# Nanobody candidates against a Burkholderiales DUF2158 domain-containing protein

Target sequence: MAIKLAVGDVVELKSGGPLLTVVKDRVEQGSKFVQVAWFDGAAVLKQEVLPKDSLQVKGVKPSPEGAAVPTAE

Starting nanobody: QVQLQESGGGLVQAGGSLRLSCAVSGSGFSILEMGWYRQAPGKQREFVASIYSNGLTRYRDSVKGRFTISRDNAKNTVYLQMNSLKPEDTAVYYCNALVLDFDLGDLVPAYWGQGTQVTVSS

A model of the two together, with the target as the first chain:
């Protein structure tokens, strides 16, 4: 199941790494990719286009009303 | 066009406090992340604190418990409350913003303030 991502979401690679901010959803390409941005250790802005399936969300946002929150402790 | 303006720097004795402000102005943008970085003479610019659109915050380990980043969404302003200041906190403090600037198409440039000097005397 592809994760739901929106502009402004905070994510990280499933393999680990820095926190990334979603800056663009590639909706015209079937929403399989997002563009992310972050600042590296030298305060340089970096950007990449990454598959949604390679990412996990940091910080849980409440779902829209009526939606169940999965429990995976 | 996006503009960042910092204020609140100055000279303070060790143990003292300062509050920095960074206001973002302009039109045609959406703010995604704001943060504070600092640079002491002869050193690289280093991360201090950031606040994300979902309210998540991050801090450099050496400032955790002493500094607090916060954001006033109505004013598009981020604050850095700096308590228990130490001489090693002496630096030029820069705010930055990651914004979605619609006038630049799909580009997401970083915007930086001009910096404000913080000097902590022993």
């Amino acid at each position: 199941m592809a994760i739901k991502l929106a502009v402004g979401d905070v994510v990280e690679l499933k393999s680990g790494g820095p926190l990334l901010t979603v800056v663009k959803d590639r909706v015209e390409q079937g929403s399989k990719f997002v563009q992310v941005a972050w600042f590296d250790g030298a305060a340089v802005l970096k950007q990449e286009v990454l598959p949604k399936d390679s990412l996990q969300v940091k910080g849980v946002k409440p779902s829209p009303e009526g939606a169940a929150v999965p429990t995976a402790e | 066009q996006v503009q960042l303006q910092e204020s609140g720097g100055g000279l303070v004795q060790a143990g003292g406090s300062l509050r920095l402000s960074c206001a973002v102005s302009g039109s045609g943008f959406s703010i995604l992340e704001m943060g504070w970085y600092r640079q002491a003479p002869g050193k690289q610019r280093e991360f201090v604190a950031s606040i994300y659109s979902n309210g998540l915050t991050r801090y450099r380990d050496s400032v955790k418990g002493r500094f607090t980043i916060s954001r006033d969404n109505a004013k598009n302003t981020v604050y850095l409350q700096m308590n228990s200041l130490k001489p090693e906190d002496t630096a030029v403090y820069y705010c930055n913003a990651l914004v979605l600037d619609f006038d630049l198409g799909d580009l997401v440039p970083a915007y930086w303030g001009q910096g404000t000097q913080v000097t902590v005397s022993s």

The site was a largely hydrophobic strand surface and its neighboring loops. The nanobody's CDR1 touched target Val7, Thr21, Val23 and Phe39, CDR2 met Gly8, Val10 and Leu19, and CDR3 and the framework covered the region around Phe39, Ala43 and Leu45.

All structures were computed and all binding outcomes inferred from them, with nothing measured. Numbering runs sequentially along each chain, not by an antibody scheme. Each candidate changed the baseline, the best nanobody so far.

## Candidate 1

Changing glycine 28 to serine and alanine 110 to threonine was likely a setback. Gly28 had no steady contact, while Ala110 had rested on target Phe39 and Leu45. No reliable pose emerged, leaving the cause unresolved.

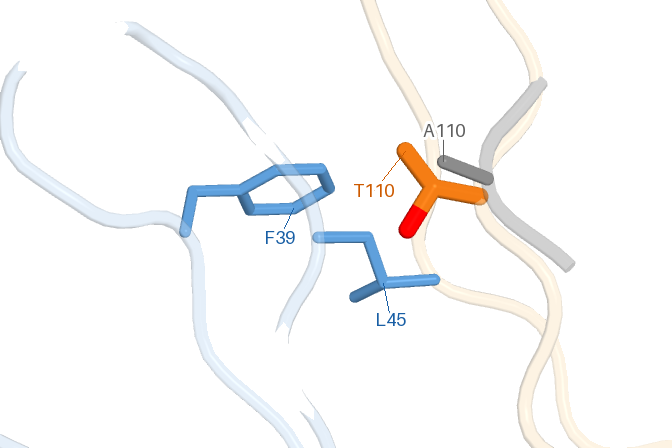
Alanine 110 to threonine, overlaid on the earlier pose by target Phe39 and Leu45, with old side chains gray, new ones orange and target residues blue. Only one of the repeated predictions is pictured each time, with dashes for its possible hydrogen bonds; the text follows the consensus of the predictions, so the two can differ.

## Candidate 2

Carrying proline 109 to alanine, the nanobody was predicted to bind better and became the baseline. Either residue only grazed target Leu45, and binder Val108 lost its backbone hydrogen bond to target Gln47, so the contacts did not explain the gain.

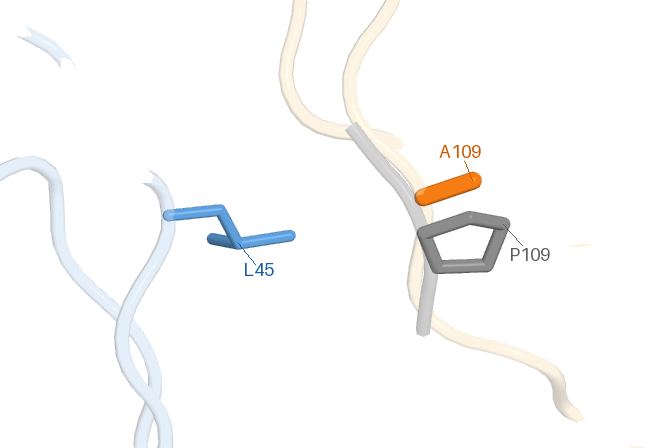
Proline 109 to alanine beside target Leu45.

## Candidate 3

With leucine 98 to phenylalanine and valine 108 to methionine, computed association was strongly disfavored relative to the baseline. Met108 kept target Val23 and Gln47, and Phe98 added Thr21 and Val23 to leucine's partners Ala37, Phe39 and Leu45. However, the pose moved, separating binder Asn96 from Phe39 and Ala110 from Leu45.

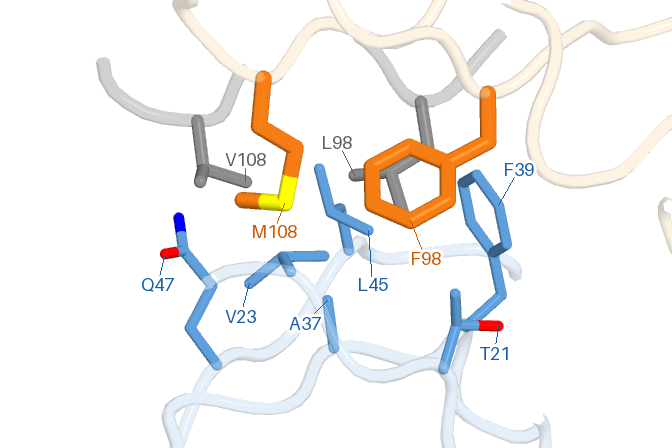
Leucine 98 to phenylalanine and valine 108 to methionine among target Val23, Phe39, Leu45 and Gln47.

## Candidate 4

Changing leucine 32 to histidine was predicted to be highly unfavorable for binding. Leucine had packed against target Thr21 and Val23, whereas histidine gave no dependable pose. A polar ring probably suited those methyl-bearing side chains poorly.

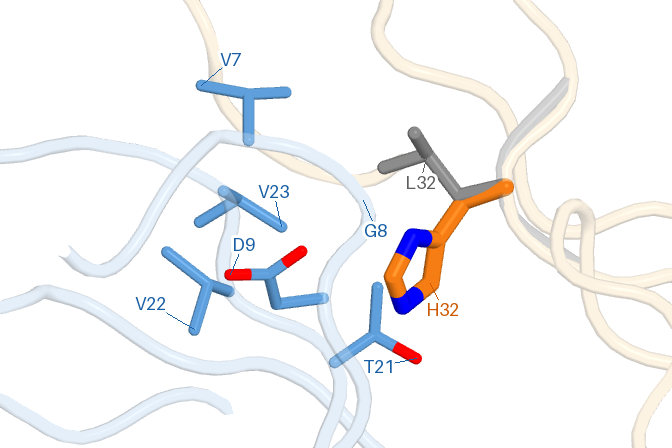
Leucine 32 to histidine, overlaid on the earlier pose near target Val7, Thr21 and Val23.

## Candidate 5

Changing asparagine 96 to arginine and leucine 98 to isoleucine was likely a major setback. Both original residues had touched target Phe39, and the new pose was uncertain. Either a bulky charge or altered branching might have disrupted this hydrophobic patch.

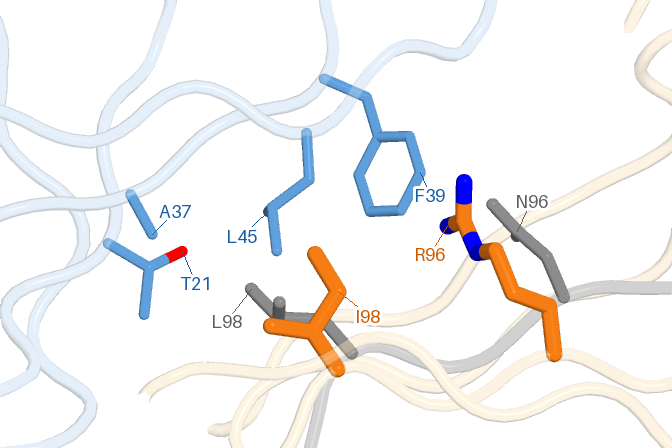
Asparagine 96 to arginine and leucine 98 to isoleucine near target Ala37, Phe39 and Leu45.

## Candidate 6

Carrying leucine 32 to isoleucine, the nanobody was expected to bind far worse than the baseline. No trustworthy pose replaced leucine's fit against target Thr21 and Val23. Isoleucine is equally hydrophobic but branches nearer the backbone, suggesting that shape mattered too.

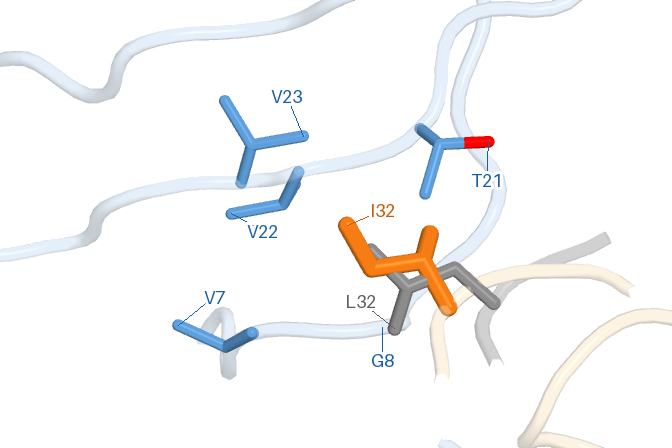
Leucine 32 to isoleucine near target Val7, Thr21 and Val23.

## Candidate 7

With serine 53 to glycine, computed association was on par with the baseline, which was retained. Serine's hydrogen bond to the target Gly8 backbone disappeared, so that bond apparently contributed little.

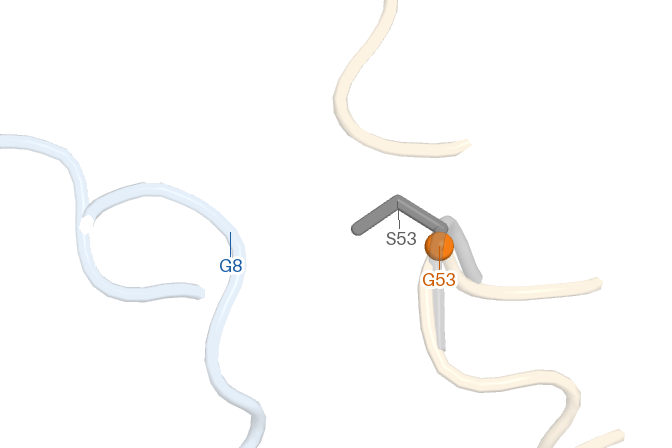
Serine 53 to glycine beside target Gly8.

## Candidate 8

Changing glutamate 33 to leucine and valine 108 to proline was predicted to favor binding, and both were carried forward. Position 33 still met target Phe39, and position 108 still met Val23 and Gln47. Removing a charge beside an aromatic ring or stiffening CDR3 could have helped, but neither was tested alone.

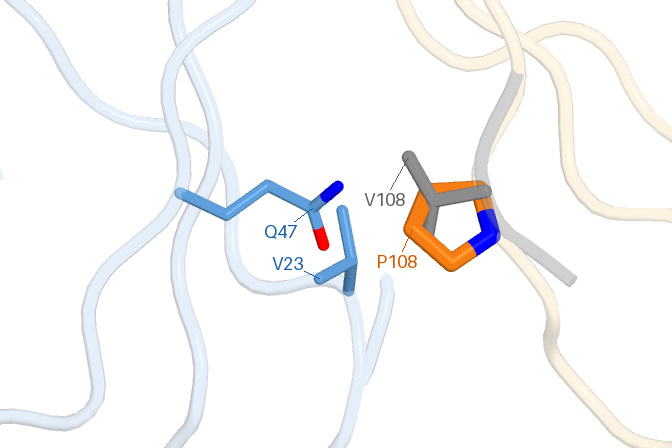
Valine 108 to proline by target Val23 and Gln47, with the old binder overlaid on the new pose.

## Candidate 9

Changing leucine 33 to methionine and leucine 98 to phenylalanine was likely a severe setback. Met33 kept target Phe39, while Phe98 again reached Thr21 and Val23. Again the pose moved, and binder Asn96 and Ala110 lost Phe39 and Leu45, respectively. The repetition suggested that the ring was too bulky, although it was never tried alone.

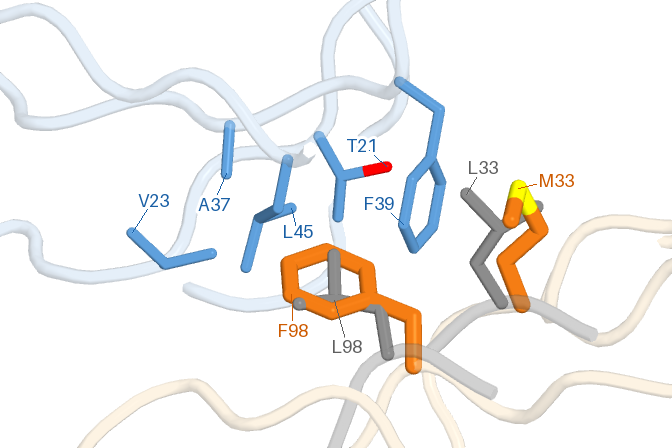
Leucine 33 to methionine and leucine 98 to phenylalanine among target Thr21, Val23, Phe39 and Leu45.

## Candidate 10

Carrying glycine 26 to tyrosine, tyrosine 52 to valine and aspartate 106 to isoleucine, the nanobody was predicted to bind much worse. Neither Tyr26 nor Ile106 made steady contact. Tyr52 had spanned target Val10 and Leu19, but the shorter valine reached only Val10 in a displaced pose, one plausible cause.

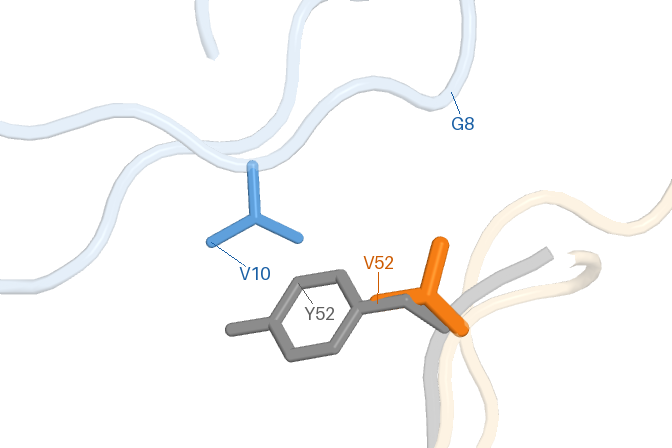
Tyrosine 52 to valine near target Gly8 and Val10, with the old binder overlaid on the new pose.

## Candidate 11

With serine 27 to lysine and serine 30 to aspartate, modelled association matched the baseline, and neither was kept. Ser27 had no steady partner and Ser30 had only brushed target Pro70. Neither new charge engaged the target, consistent with the unchanged result.

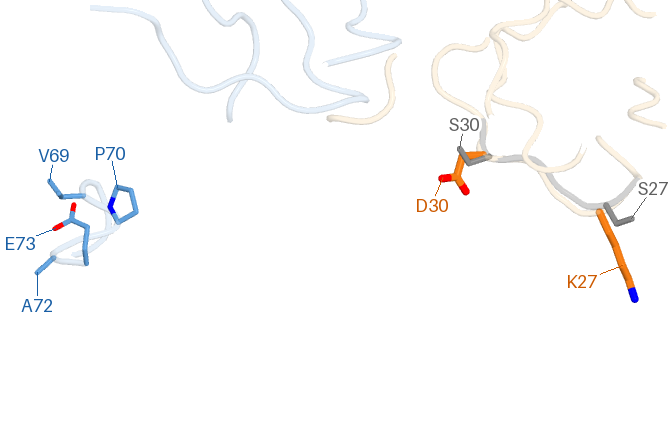
Serine 27 to lysine and serine 30 to aspartate near target Val69, Pro70, Ala72 and Glu73.

## Candidate 12

Changing asparagine 54 to tyrosine and asparagine 96 to tyrosine was predicted to be very unfavorable for binding. Asn54 had touched target Val10 and hydrogen-bonded to the Lys58 backbone, whereas Tyr54 lay against Val60, Lys61 and Pro62. Tyr96 kept target Phe39, but the nanobody shifted, and its Ser53 and Leu56 lost Gly8 and Lys58, respectively. Either ring may have been too large.

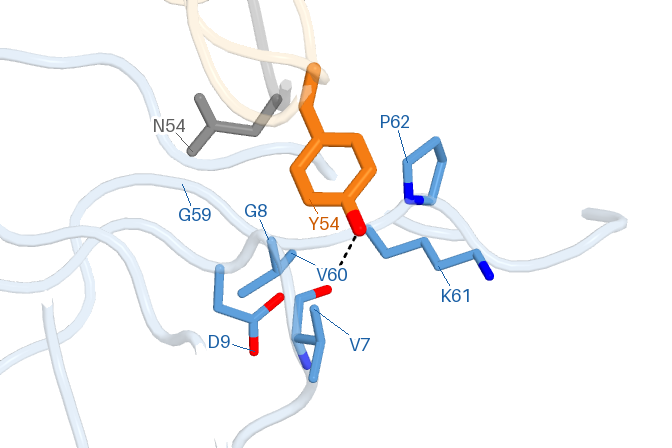
Asparagine 54 to tyrosine near target Val60, Lys61 and Pro62.

## Candidate 13

Changing serine 30 to arginine, leucine 56 to methionine and valine 99 to alanine was likely an improvement, and all three entered the baseline. Arg30 packed against target Val7 and hydrogen-bonded to its backbone, while Met56 added Gly59 to leucine's Lys58 contact. Position 99 still had no steady partner. Binder Leu32 also gained target Val7, and Leu98 gained Thr21. Longer reach at the site's edge may have helped, though no change was isolated.

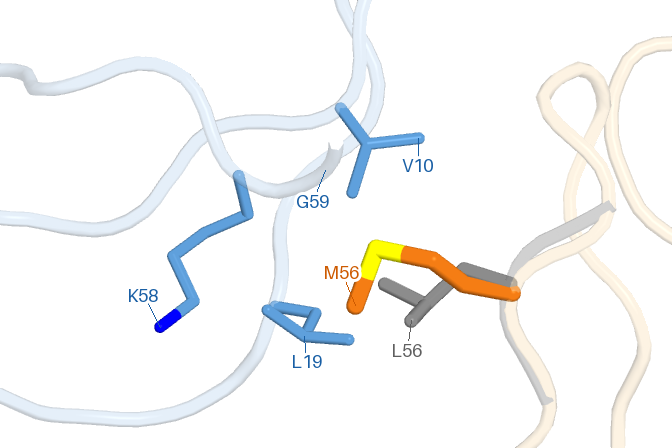
Leucine 56 to methionine near target Val10, Leu19, Lys58 and Gly59.

## Candidate 14

Carrying serine 53 to threonine, the nanobody was expected to bind like the baseline, so serine stayed. Threonine preserved the hydrogen bond to target Gly8 and added Val69, while binder Met56 lost Gly59. The position seemed tolerant of small residues.

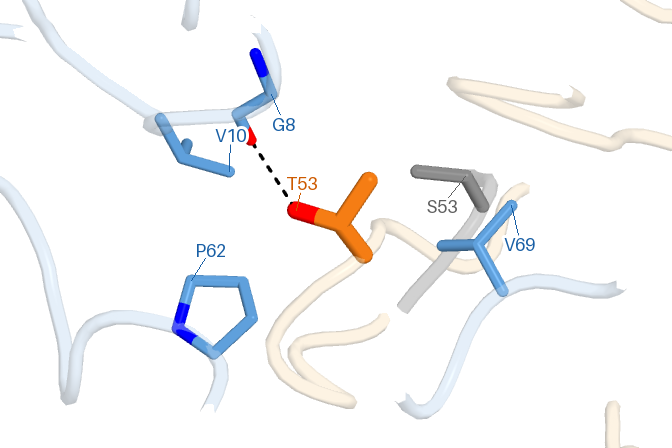
Serine 53 to threonine near target Gly8 and Val69.

## Candidate 15

With leucine 32 to valine, computed association was disfavored relative to the baseline. Of target Val7, Thr21 and Val23, valine retained only Thr21, which binder Leu98 lost. New contacts from binder Asn54 and Leu100 did not compensate. Like isoleucine, valine branches early, and it probably could not fill leucine's space.

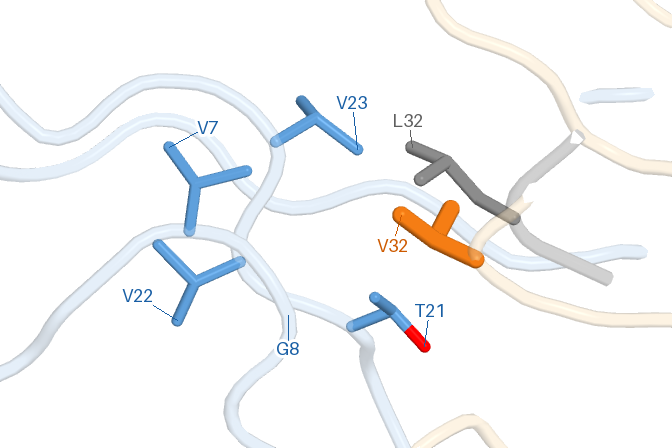
Leucine 32 to valine near target Val7, Thr21 and Val23.

## Candidate 16

Changing tyrosine 52 to leucine and asparagine 54 to histidine was predicted to be unfavorable for binding. In an altered pose, Leu52 held target Val10 but missed Leu19. His54 merely skimmed target Asp9, giving up Val10 and the Lys58 hydrogen bond. Either loss could have mattered.

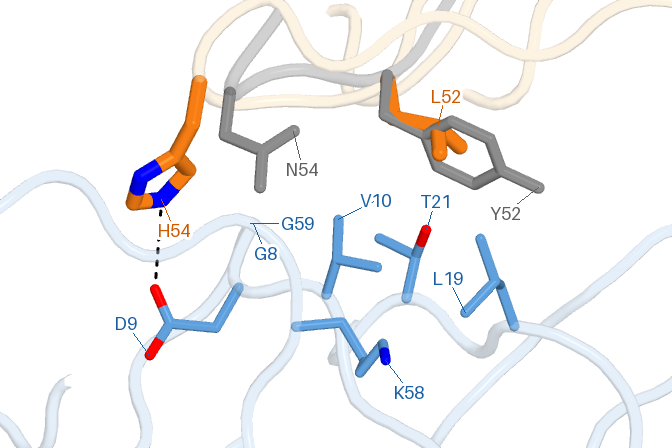
Tyrosine 52 to leucine and asparagine 54 to histidine near target Asp9, Val10, Leu19 and Lys58.

## Candidate 17

Changing tyrosine 52 to arginine and serine 53 to histidine was likely a setback. Arg52 kept target Val10 and hydrogen-bonded to Thr21 but lost Leu19, while His53 hardly reached Gly8. The pose moved, and binder Asn54 and Met56 both left target Lys58. Every replacement of Tyr52 had lost Leu19, hinting that its broad ring mattered, though each came with other changes.

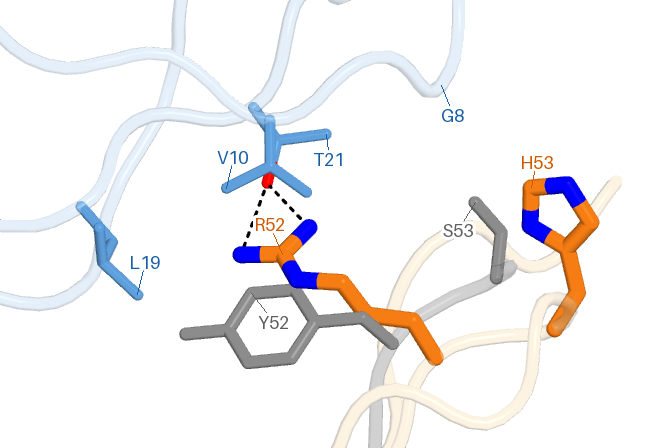
Tyrosine 52 to arginine and serine 53 to histidine by target Gly8, Val10, Leu19 and Thr21, with the old binder overlaid on the new pose.

## Candidate 18

Carrying arginine 30 to tryptophan, the nanobody was predicted to bind worse than the baseline. Tryptophan lay against target Val7 and Gly8 without arginine's backbone hydrogen bond, and binder Leu32 lost Val7. A flexible hydrogen-bond donor seemed to suit this edge better than a rigid ring.

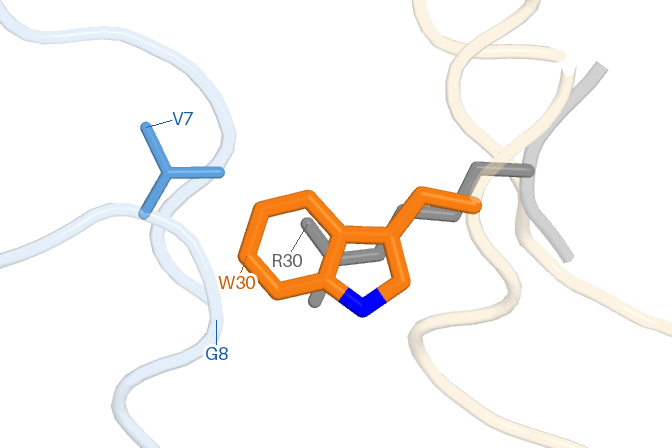
Arginine 30 to tryptophan beside target Val7 and Gly8.

## The best design

Candidate 13 was the best overall, with a confidently modelled interface and far better predicted binding than the start. It carried Arg30, Leu33, Met56, Ala99, Pro108 and Ala109.

Final nanobody: QVQLQESGGGLVQAGGSLRLSCAVSGSGFRILLMGWYRQAPGKQREFVASIYSNGMTRYRDSVKGRFTISRDNAKNTVYLQMNSLKPEDTAVYYCNALALDFDLGDLPAAYWGQGTQVTVSS

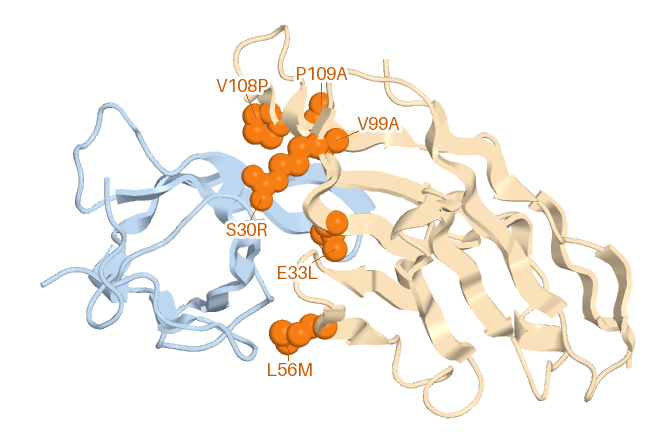
The final complex, with the target pale blue, the binder pale orange and side chains differing from the start as orange spheres.

## What the predictions favored

The predictions favored closely fitted hydrophobic side chains over the target's strands. Binder Leu32 suited target Val7, Thr21 and Val23, and Leu98 suited Thr21, Ala37, Phe39 and Leu45. Binder Leu33, Asn96 and Ala110 also surrounded target Phe39, Pro108 met Val23 and Gln47, and framework Tyr37 and Trp112 covered Ala43.

Toward the edge, they favored an aromatic Tyr52 across target Val10 and Leu19, with Arg30 and a compact Asn54 hydrogen-bonding to the backbones of target Val7 and Lys58, respectively. Flexible Met56 lay along target Lys58 and Gly59, and binder position 53 accepted glycine, serine or threonine.

The clearest things to avoid were histidine, isoleucine or valine at binder position 32 and tryptophan at 30. Combined changes also cautioned against replacing Tyr52 or adding bulk at 54, 96 and 98, where a larger side chain often came with a displaced pose.